# A nanobody on the flank of a leucine-rich repeat domain

The surface covered by this nanobody is a patch of helices and neighbouring loops, where an acidic pair lies near an exposed phenylalanine, a serine and a threonine. It belongs to a flowering-plant target, the disease resistance R13L4/SHOC-2-like LRR domain-containing protein.

Target sequence: MLKSITKLFLNANDLSSESISWEGLSSLKSLTILSLSQNNLVFLPSTIGRLVSLQKLDVANNKITQLPDELGFLNQLQILQGGNNRINSITSCIGNCSSLIEVDFASNLLTELPETFGNLQSLKALHISNNGIKSLPATIFKMCSQLSTLNLHGTEITNDVLRQFEGWGDFDKRRRLKHQKQIDFRIGCSGGFDEGADESKQN

Starting nanobody: QVQLVESGGGLVRTGGSLRLSCAASGSISNIFAMKWYRQAPGLQREWIATITTTDLFFYASSVEGRFTGSRENEETVYLYLNNLEPEDTAVYYCEVEFRTTGERYWGQGTQVTVSS

Backbone model:
Amino acid sequence: MLKSITKLFLNANDLSSESISWEGLSSLKSLTILSLSQNNLVFLPSTIGRLVSLQKLDVANNKITQLPDELGFLNQLQILQGGNNRINSITSCIGNCSSLIEVDFASNLLTELPETFGNLQSLKALHISNNGIKSLPATIFKMCSQLSTLNLHGTEITNDVLRQFEGWGDFDKRRRLKHQKQIDFRIGCSGGFDEGADESKQN
Amino acid sequence: QVQLVESGGGLVRTGGSLRLSCAASGSISNIFAMKWYRQAPGLQREWIATITTTDLFFYASSVEGRFTGSRENEETVYLYLNNLEPEDTAVYYCEVEFRTTGERYWGQGTQVTVSS
């Protein structure tokens, strides 16, 4: 019985949603990191919600069309990597993932984000580049008070729209301060160049 | 290919109870979960409960402790609605999630109306 496993890397294994024993996987109650990236998954089943100790879930580079509503039980989840999939909507239950710090849905088929993204008070980075998104949740800048990185490249969101949001000024200040710290670190403390620049513009 | 029939809705008073049922038929051999949603007038559809074929139960926080799911068999589930409030007034929908494809099918819904 492998119930003591805390990290499971099954990325780049030509897996399909049918080939995985989801019942077996969901029994790994100590799991904190699960990577299923670079496979042929079409969905994640509702039993993923049993993995309540998860801190990182990586499902990038699959064929996933939706994430389950039970994702919301992953209240210790800090990092969600879902880029390069076919996701067309995100469950409002993502707002229950109150520990999320970084969320990546770049290169999907999204047209909107659920308003419950405002519940993600620990969120620092949101990557939604290369989607069909035209607006953001109304409360995102006001309620996501830690947000400092917002990658909107390749969306229909304009700077004029962003400036109309409540809390934009505070977000923009955090974004500029983060960028300045990265410049200061490269100049004063590092021999190497580090490109951690925030992207808040759309193309 | 799959048909879903929700039933058991009706008019009840605040504090009352109802039992909703959802029955699936047709190509049902790979059902993974049967899920309940509701949609109140003017609002978006809200997920409220999931009942898997392995007897795992998940509830939205808005209904936890008041609503209880049960599974009779692979194609029939119930949702017991207790201590109903006027804000529980909605059309309640059942959805089937298939294991192999992730395809989802919806029923036509059953109306629940809670009067004060």
């Amino acid at each position: 019985m492998l119930k003591s496993i805390t990290k499971l890397f099954l990325n780049a294994n030509d897996l399909s949603s049918e080939s995985i024993s989801w019942e077996g996987l969901s029994s790994l109650k100590s799991l904190t990191i699960l990577s299923l990236s670079q496979n042929n998954l079409v969905f994640l089943p509702s039993t993923i919600g049993r993995l309540v100790s998860l801190q990182k879930l990586d499902v990038a580079n699959n064929k996933i069309t939706q994430l389950p509503d039970e994702l919301g039980f992953l209240n210790q989840l800090q990092i969600l990597q879902g880029g390069n999939n076919r996701i067309n909507s995100i469950t409002s239950c993502i707002g229950n993932c109150s520990s999320l710090i970084e969320v990546d849905f770049a290169s999907n088929l999204l047209t909107e984000l659920p308003e419950t993204f405002g519940n993600l008070q620990s969120l620092k980075a949101l990557h939604i580049s290369n989607n069909g998104i035209k607006s953001l949740p109304a409360t995102i800048f006001k309620m996501c008070s830690q947000l400092s990185t917002l990658n909107l490249h390749g969306t229909e969101i304009t700077n004029d729209v962003l400036r109309q949001f409540e809390g934009w000024g505070d977000f923009d200040k955090r974004r500029r301060l983060k960028h300045q710290k990265q410049i200061d670190f490269r100049i004063g403390c590092s021999g190497g160049f580090d490109e951690g620049a925030d992207e808040s513009k759309q193309n | 290919q799959v048909q879903l029939v929700e039933s058991g809705g009706g008019l009840v008073r605040t504090g009352g109870s109802l039992r909703l049922s959802c029955a699936a038929s047709g190509s049902i051999s790979n059902i993974f979960a049967m899920k309940w949603y509701r949609q109140a007038p003017g609002l978006q559809r809200e997920w409220i409960a999931t009942i898997t074929t392995t007897d795992l139960f998940f509830y939205a926080s808005s209904v936890e402790g008041r609503f209880t799911g049960s599974r009779e068999n692979e194609e029939t589930v119930y949702l017991y609605l207790n201590n109903l409030e006027p804000e529980d007034t909605a059309v309640y929908y059942c959805e089937v999630e298939f294991r192999t494809t992730g395809e989802r099918y919806w029923g036509q819904g059953t109306q629940v109306t809670v009067s004060s």

Every verdict on binding here was computed from predicted structures, and nothing was measured. Each round made substitutions in the running best, and numbering runs sequentially along each chain, following no antibody scheme.

## The centre of the interface

Round 1 tried T50E and E97V, giving a far poorer predicted binder. The nanobody's Thr50, in CDR2, had hydrogen-bonded to target Glu70, while its Glu97, in CDR3, had grazed target Phe43, Pro45 and Ser46. No reliable binding mode emerged. Losing the hydroxyl and setting acid against acid may explain why, and the starting design stayed.

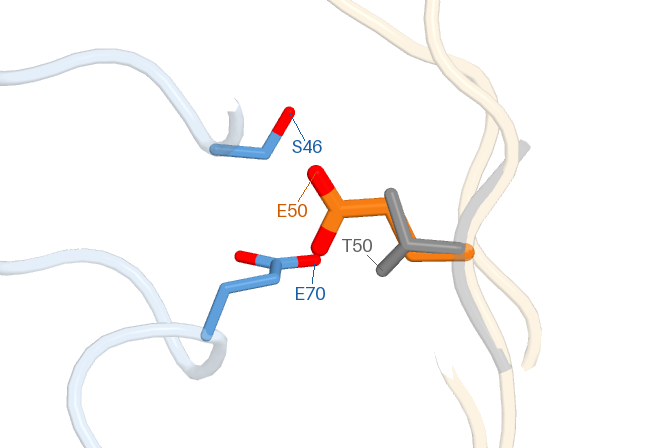
T50E is overlaid on the earlier pose near target Ser46 and Glu70, with the old side chain gray, the new orange and target residues blue. Dashes in these pictures mark polar contacts in a single prediction; the text follows the consensus of the predictions, so the two can differ.

## The CDR2 and CDR3 rim

In round 2, T53D and T101R were predicted to boost binding. The new Asp53 sat near the like-charged target Glu23, where threonine had made no lasting contact, and Arg101 merely brushed target Val42 and Phe43, as its predecessor had. These contacts did not explain the gain, but both substitutions were kept.

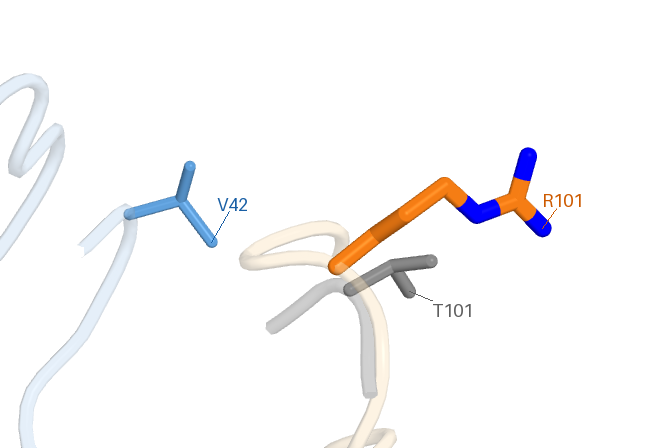
T101R is shown with target Val42.

Round 3 added T52I, F57A and T100N, and the result was a far better predicted binder. Locally little changed: Ile52 still skimmed target Ser46 and Thr47, position 57 stayed out of steady contact, and Asn100 still rested against target Glu18.

Elsewhere, the nanobody's Glu97 gained a hydrogen bond to target Ser46, and its Asp53 was no longer close to target Glu23. Those shifts may have outweighed lost packing by its Phe32 on target Pro45 and its Trp47 on target Glu70. This became the running best.

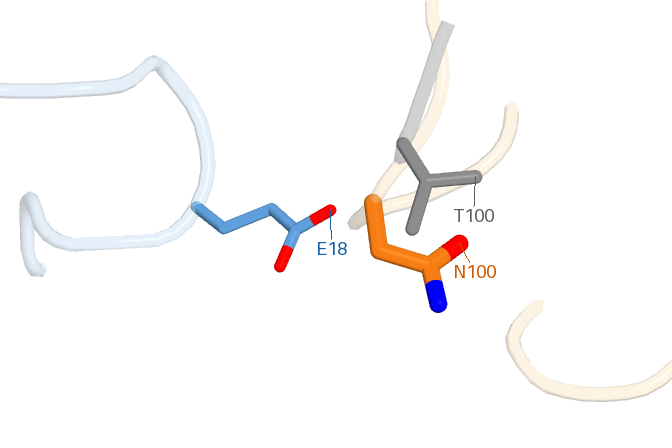
T100N is shown with target Glu18.

## The acidic pair and the aromatic patch

K35M, L56P and R101E, in round 4, were predicted to diminish binding sharply. Lys35, in CDR1, had formed salt bridges with target Asp69 and Glu70, Leu56 had leaned on target Arg50, and Arg101 had grazed target Phe43. The variant could not be placed reliably and was dropped. Methionine cannot form those bridges, though proline may also have distorted CDR2.

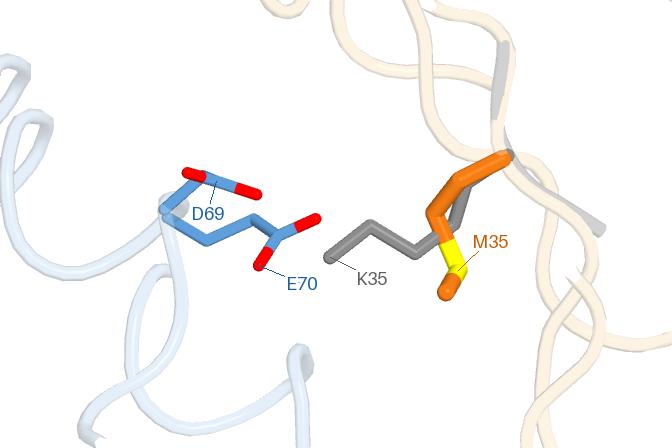
K35M is overlaid on the earlier pose beside target Asp69 and Glu70.

Round 5 combined F58M, R99M and N100E, a set predicted to be very harmful. The nanobody's Phe58 had covered target Gly49, Glu70 and Phe73; in a changed pose, Met58 met target Gly72, Phe73, Cys93 and Asn96. Position 99 moved from target Phe43 to Glu23 and Thr47, and Glu100 faced the like charge of target Glu23. The missing ring or that repulsion could have contributed, and nothing was kept.

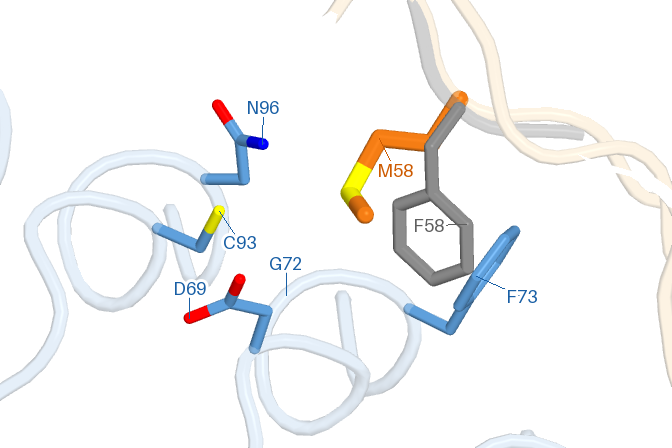
F58M is shown with target Asp69, Gly72, Phe73, Cys93 and Asn96, the old binder overlaid on the new pose.

## Around the target's serine and threonine

With I52T, Y59G and G102R, round 6 yielded a much poorer predicted binder. The replaced residues had only light contacts: Ile52 with target Ser46 and Thr47, Tyr59 with target Phe73, and Gly102 with target Phe43. These did not explain why the discarded variant lacked a settled pose, although adding and removing glycines can reshape loops.

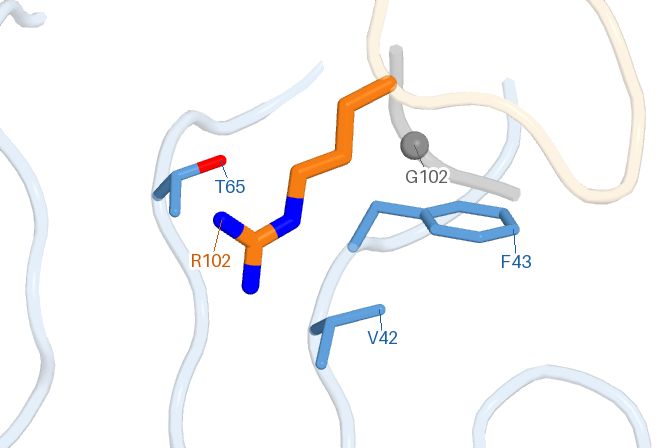
G102R is shown with target Val42, Phe43 and Thr65.

Round 7 paired Y59L with E97L and was predicted to diminish binding greatly. The nanobody's Tyr59 had been peripheral, but its Glu97 had packed against target Pro45 and hydrogen-bonded to both the backbone and side chain of target Ser46. Leucine can make neither bond, a plausible reason that no dependable complex appeared. The running best stood.

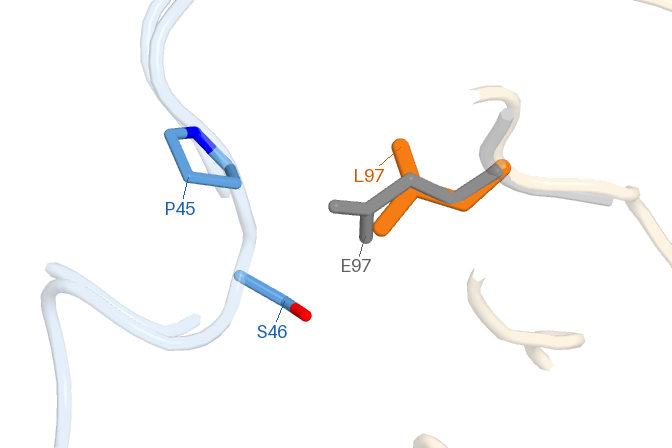
E97L is overlaid on the earlier pose beside target Pro45 and Ser46.

Round 8 brought F32L, T54S and R104K, together predicted to be helpful. Leu32, in CDR1, retained the packing against target Thr47, and Ser54, like threonine, had no stable partner. Lys104 touched target Gln66 more lightly than arginine had, and Asn100 loosened from target Glu18. The contacts offered no clear reason for the gain. All three were carried forward.

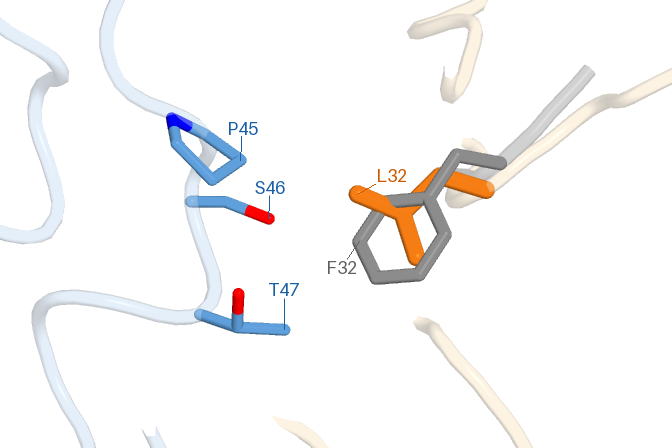
F32L is shown with target Pro45, Ser46 and Thr47.

## CDR1 and CDR2 against the helices

T50P and L56V made round 9 a far poorer predicted binder. Pro50, lacking a hydroxyl, lost the hydrogen bond to target Glu70, and Val56 no longer reached target Arg50. The nanobody also lost Lys35's bridge to target Asp69 and Phe58's packing on target Glu70, suggesting that the disturbance spread. Neither substitution was kept.

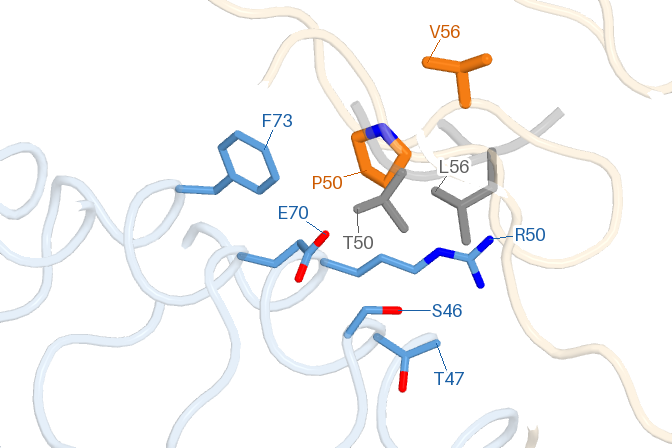
T50P and L56V are shown with target Ser46, Thr47, Arg50, Glu70 and Phe73.

Round 10 tested K35R, R99G and K104R, which were predicted to be very harmful. The nanobody's Arg99 and Lys104 had only brushed target Phe43 and Gln66, whereas its Lys35 had bridged the acidic pair. Arginine keeps the charge, but its broader tip may fit poorly there. The variant had no trustworthy pose and was set aside.

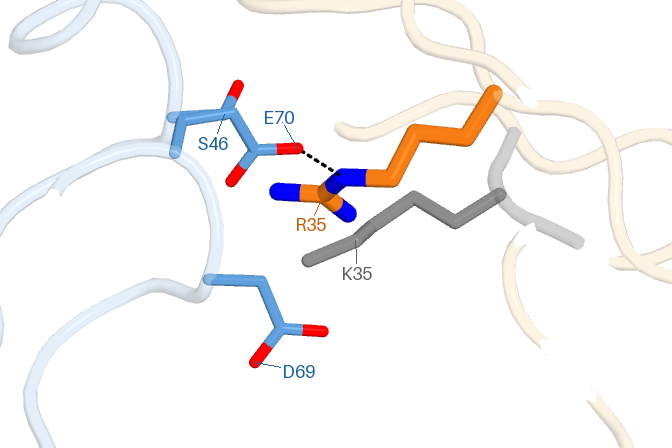
K35R is shown with target Ser46, Asp69 and Glu70.

In round 11, L32F, A33T and Y59F were predicted to diminish binding steeply. Leu32 had rested on target Thr47, with Ala33 just touching target Ser46 and Tyr59 target Phe73. Since earlier designs accommodated Phe32, crowding by the branched Thr33 is one tentative explanation for the uncertain pose. The running best held.

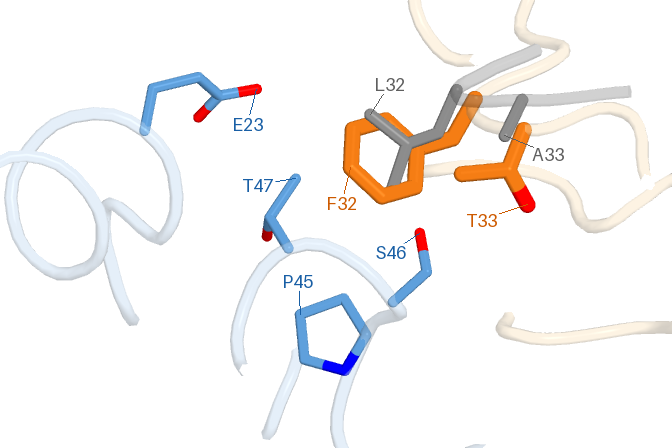
L32F and A33T are overlaid on the earlier pose near target Glu23, Pro45, Ser46 and Thr47.

A33L, K35R and F58K followed in round 12, producing a much poorer predicted binder. They added bulk beside target Ser46, altered the acidic pair's partner and replaced the ring against target Phe73 with a charge. Any of these might explain the absence of a convincing complex, and none was retained.

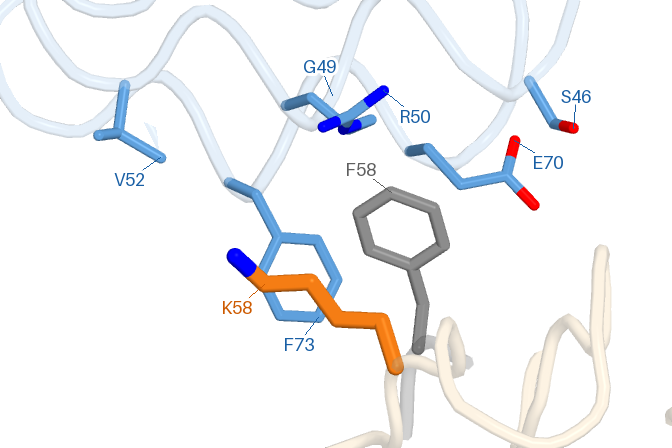
F58K is overlaid on the earlier pose among target Ser46, Gly49, Arg50, Val52, Glu70 and Phe73.

Round 13 introduced L56I, Y59S and R101M, predicted to be harmless but no improvement. Ile56 gave up the contact with target Arg50, while Ser59 and Met101 kept faint contacts with target Phe73 and Phe43. The running best stayed, but Leu56's packing now looked dispensable, pointing to T50P as the likelier problem in round 9.

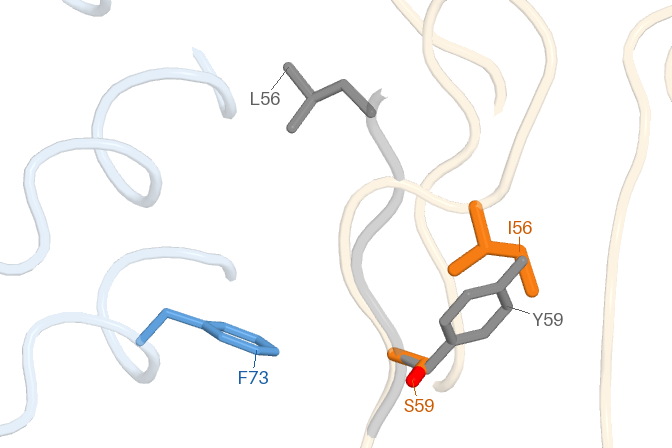
L56I and Y59S are shown with target Phe73, the old binder overlaid on the new pose.

For round 14, K35R, T50Y and N100I were predicted to be severely harmful. The nanobody's Asn100 had only skimmed target Glu18 and Phe43, but its Lys35 and Thr50 had both held target Glu70. Tyrosine probably carries its hydroxyl too far out to replace threonine. The variant found no clear pose and was dropped.

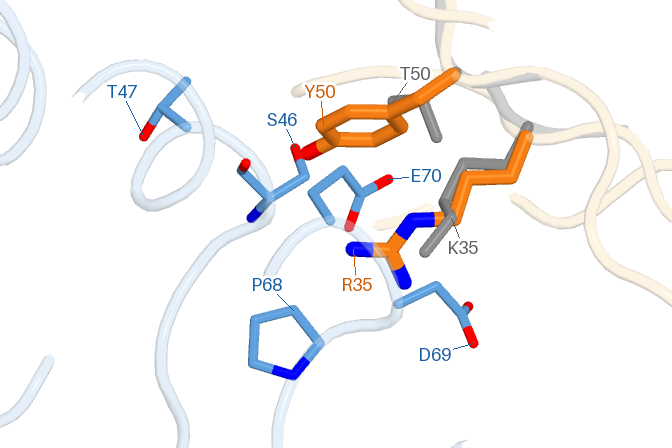
T50Y and K35R are overlaid on the earlier pose near target Ser46, Thr47, Pro68, Asp69 and Glu70.

Round 15, with K35R, T50E and L56Y, gave a far poorer predicted binder. Both polar partners of target Glu70 changed again, and a large ring replaced the leucine beside target Arg50. Placement was unreliable, perhaps partly through the repulsion suspected in round 1, and the running best remained.

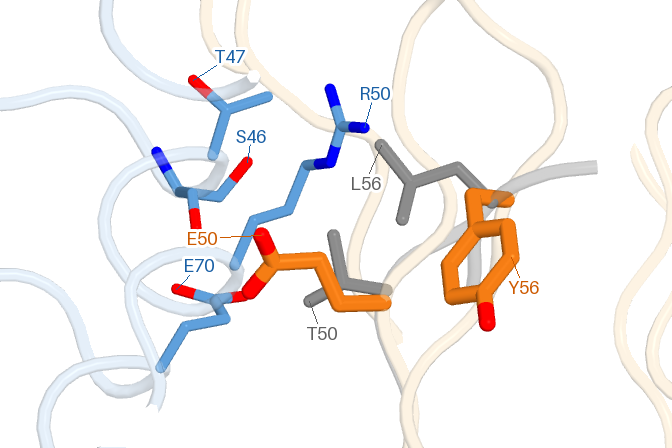
L56Y and T50E are overlaid on the earlier pose near target Ser46, Thr47, Arg50 and Glu70.

## The aromatic patch and CDR3

F58L, E97D and N100Q, in round 16, were predicted to diminish binding greatly. The nanobody's Asn100 had been marginal, but its Phe58 had lain against target Phe73 and its Glu97 had hydrogen-bonded to target Ser46. Aspartate keeps the charge yet may lack the reach. No firm pose emerged, and nothing carried over.

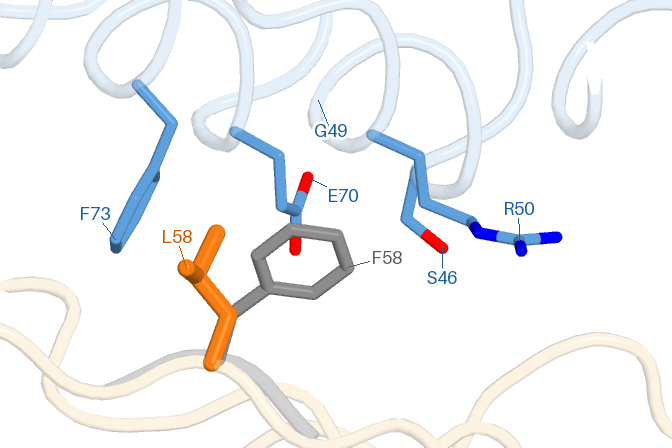
F58L is overlaid on the earlier pose among target Ser46, Gly49, Arg50, Glu70 and Phe73.

Round 17 paired F58L with K104R, giving a much poorer predicted binder. Leu58 still met target Glu70 and Phe73 but lost target Gly49, while Ile52 gained packing on target Thr47. Arg104 grazed target Gln66 as lysine had, and earlier designs had carried it, so the lost ring was the likelier cause. The pair was not kept.

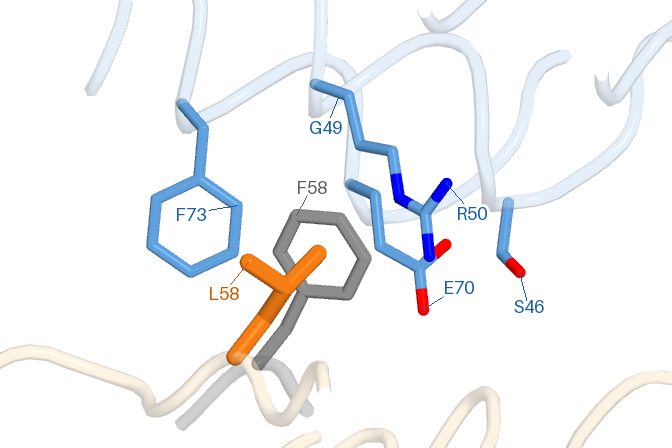
F58L is shown with target Ser46, Gly49, Arg50, Glu70 and Phe73.

## The whole interface

The overall best came from round 8 and was a far better predicted binder than the start, with a confidently modelled interface. It carried F32L, T52I, T53D, T54S, F57A, T100N, T101R and R104K.

Final nanobody: QVQLVESGGGLVRTGGSLRLSCAASGSISNILAMKWYRQAPGLQREWIATIIDSDLAFYASSVEGRFTGSRENEETVYLYLNNLEPEDTAVYYCEVEFRNRGEKYWGQGTQVTVSS

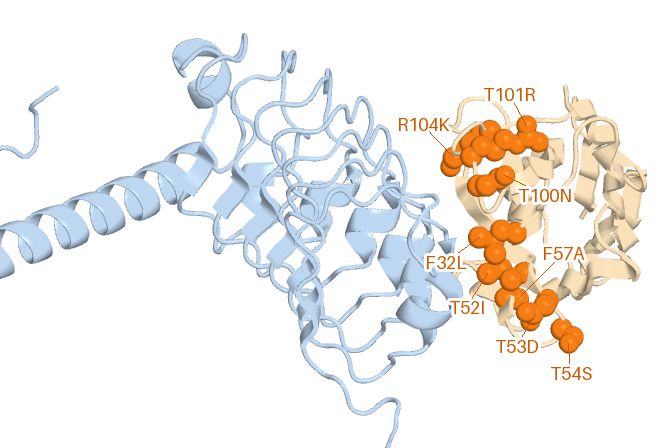
The final complex is shown with the target pale blue, the binder pale orange and side chains that differ from the start as orange spheres.

The predictions favored a nanobody with lysine at 35 bridging target Asp69 and Glu70, threonine's small hydroxyl at 50 for target Glu70, a flat ring at 58 over target Gly49 and Phe73, and glutamate at 97 reaching target Ser46. Two framework residues, never varied, completed this core: Tyr37 hydrogen-bonded to target Asp69, and Trp47 covered target Asp69, Phe73 and Cys93. A hydrophobic residue at 32 suited target Thr47.

Because substitutions came in groups, these preferences remain inferences. Still, the predicted gains all came from changes around the rim, and every round that altered nanobody position 35, 50, 58 or 97 fared far worse. The predictions argued against an acid facing the acidic pair, against extra bulk at 33, and even against conservative core substitutions such as K35R, E97D and F58L.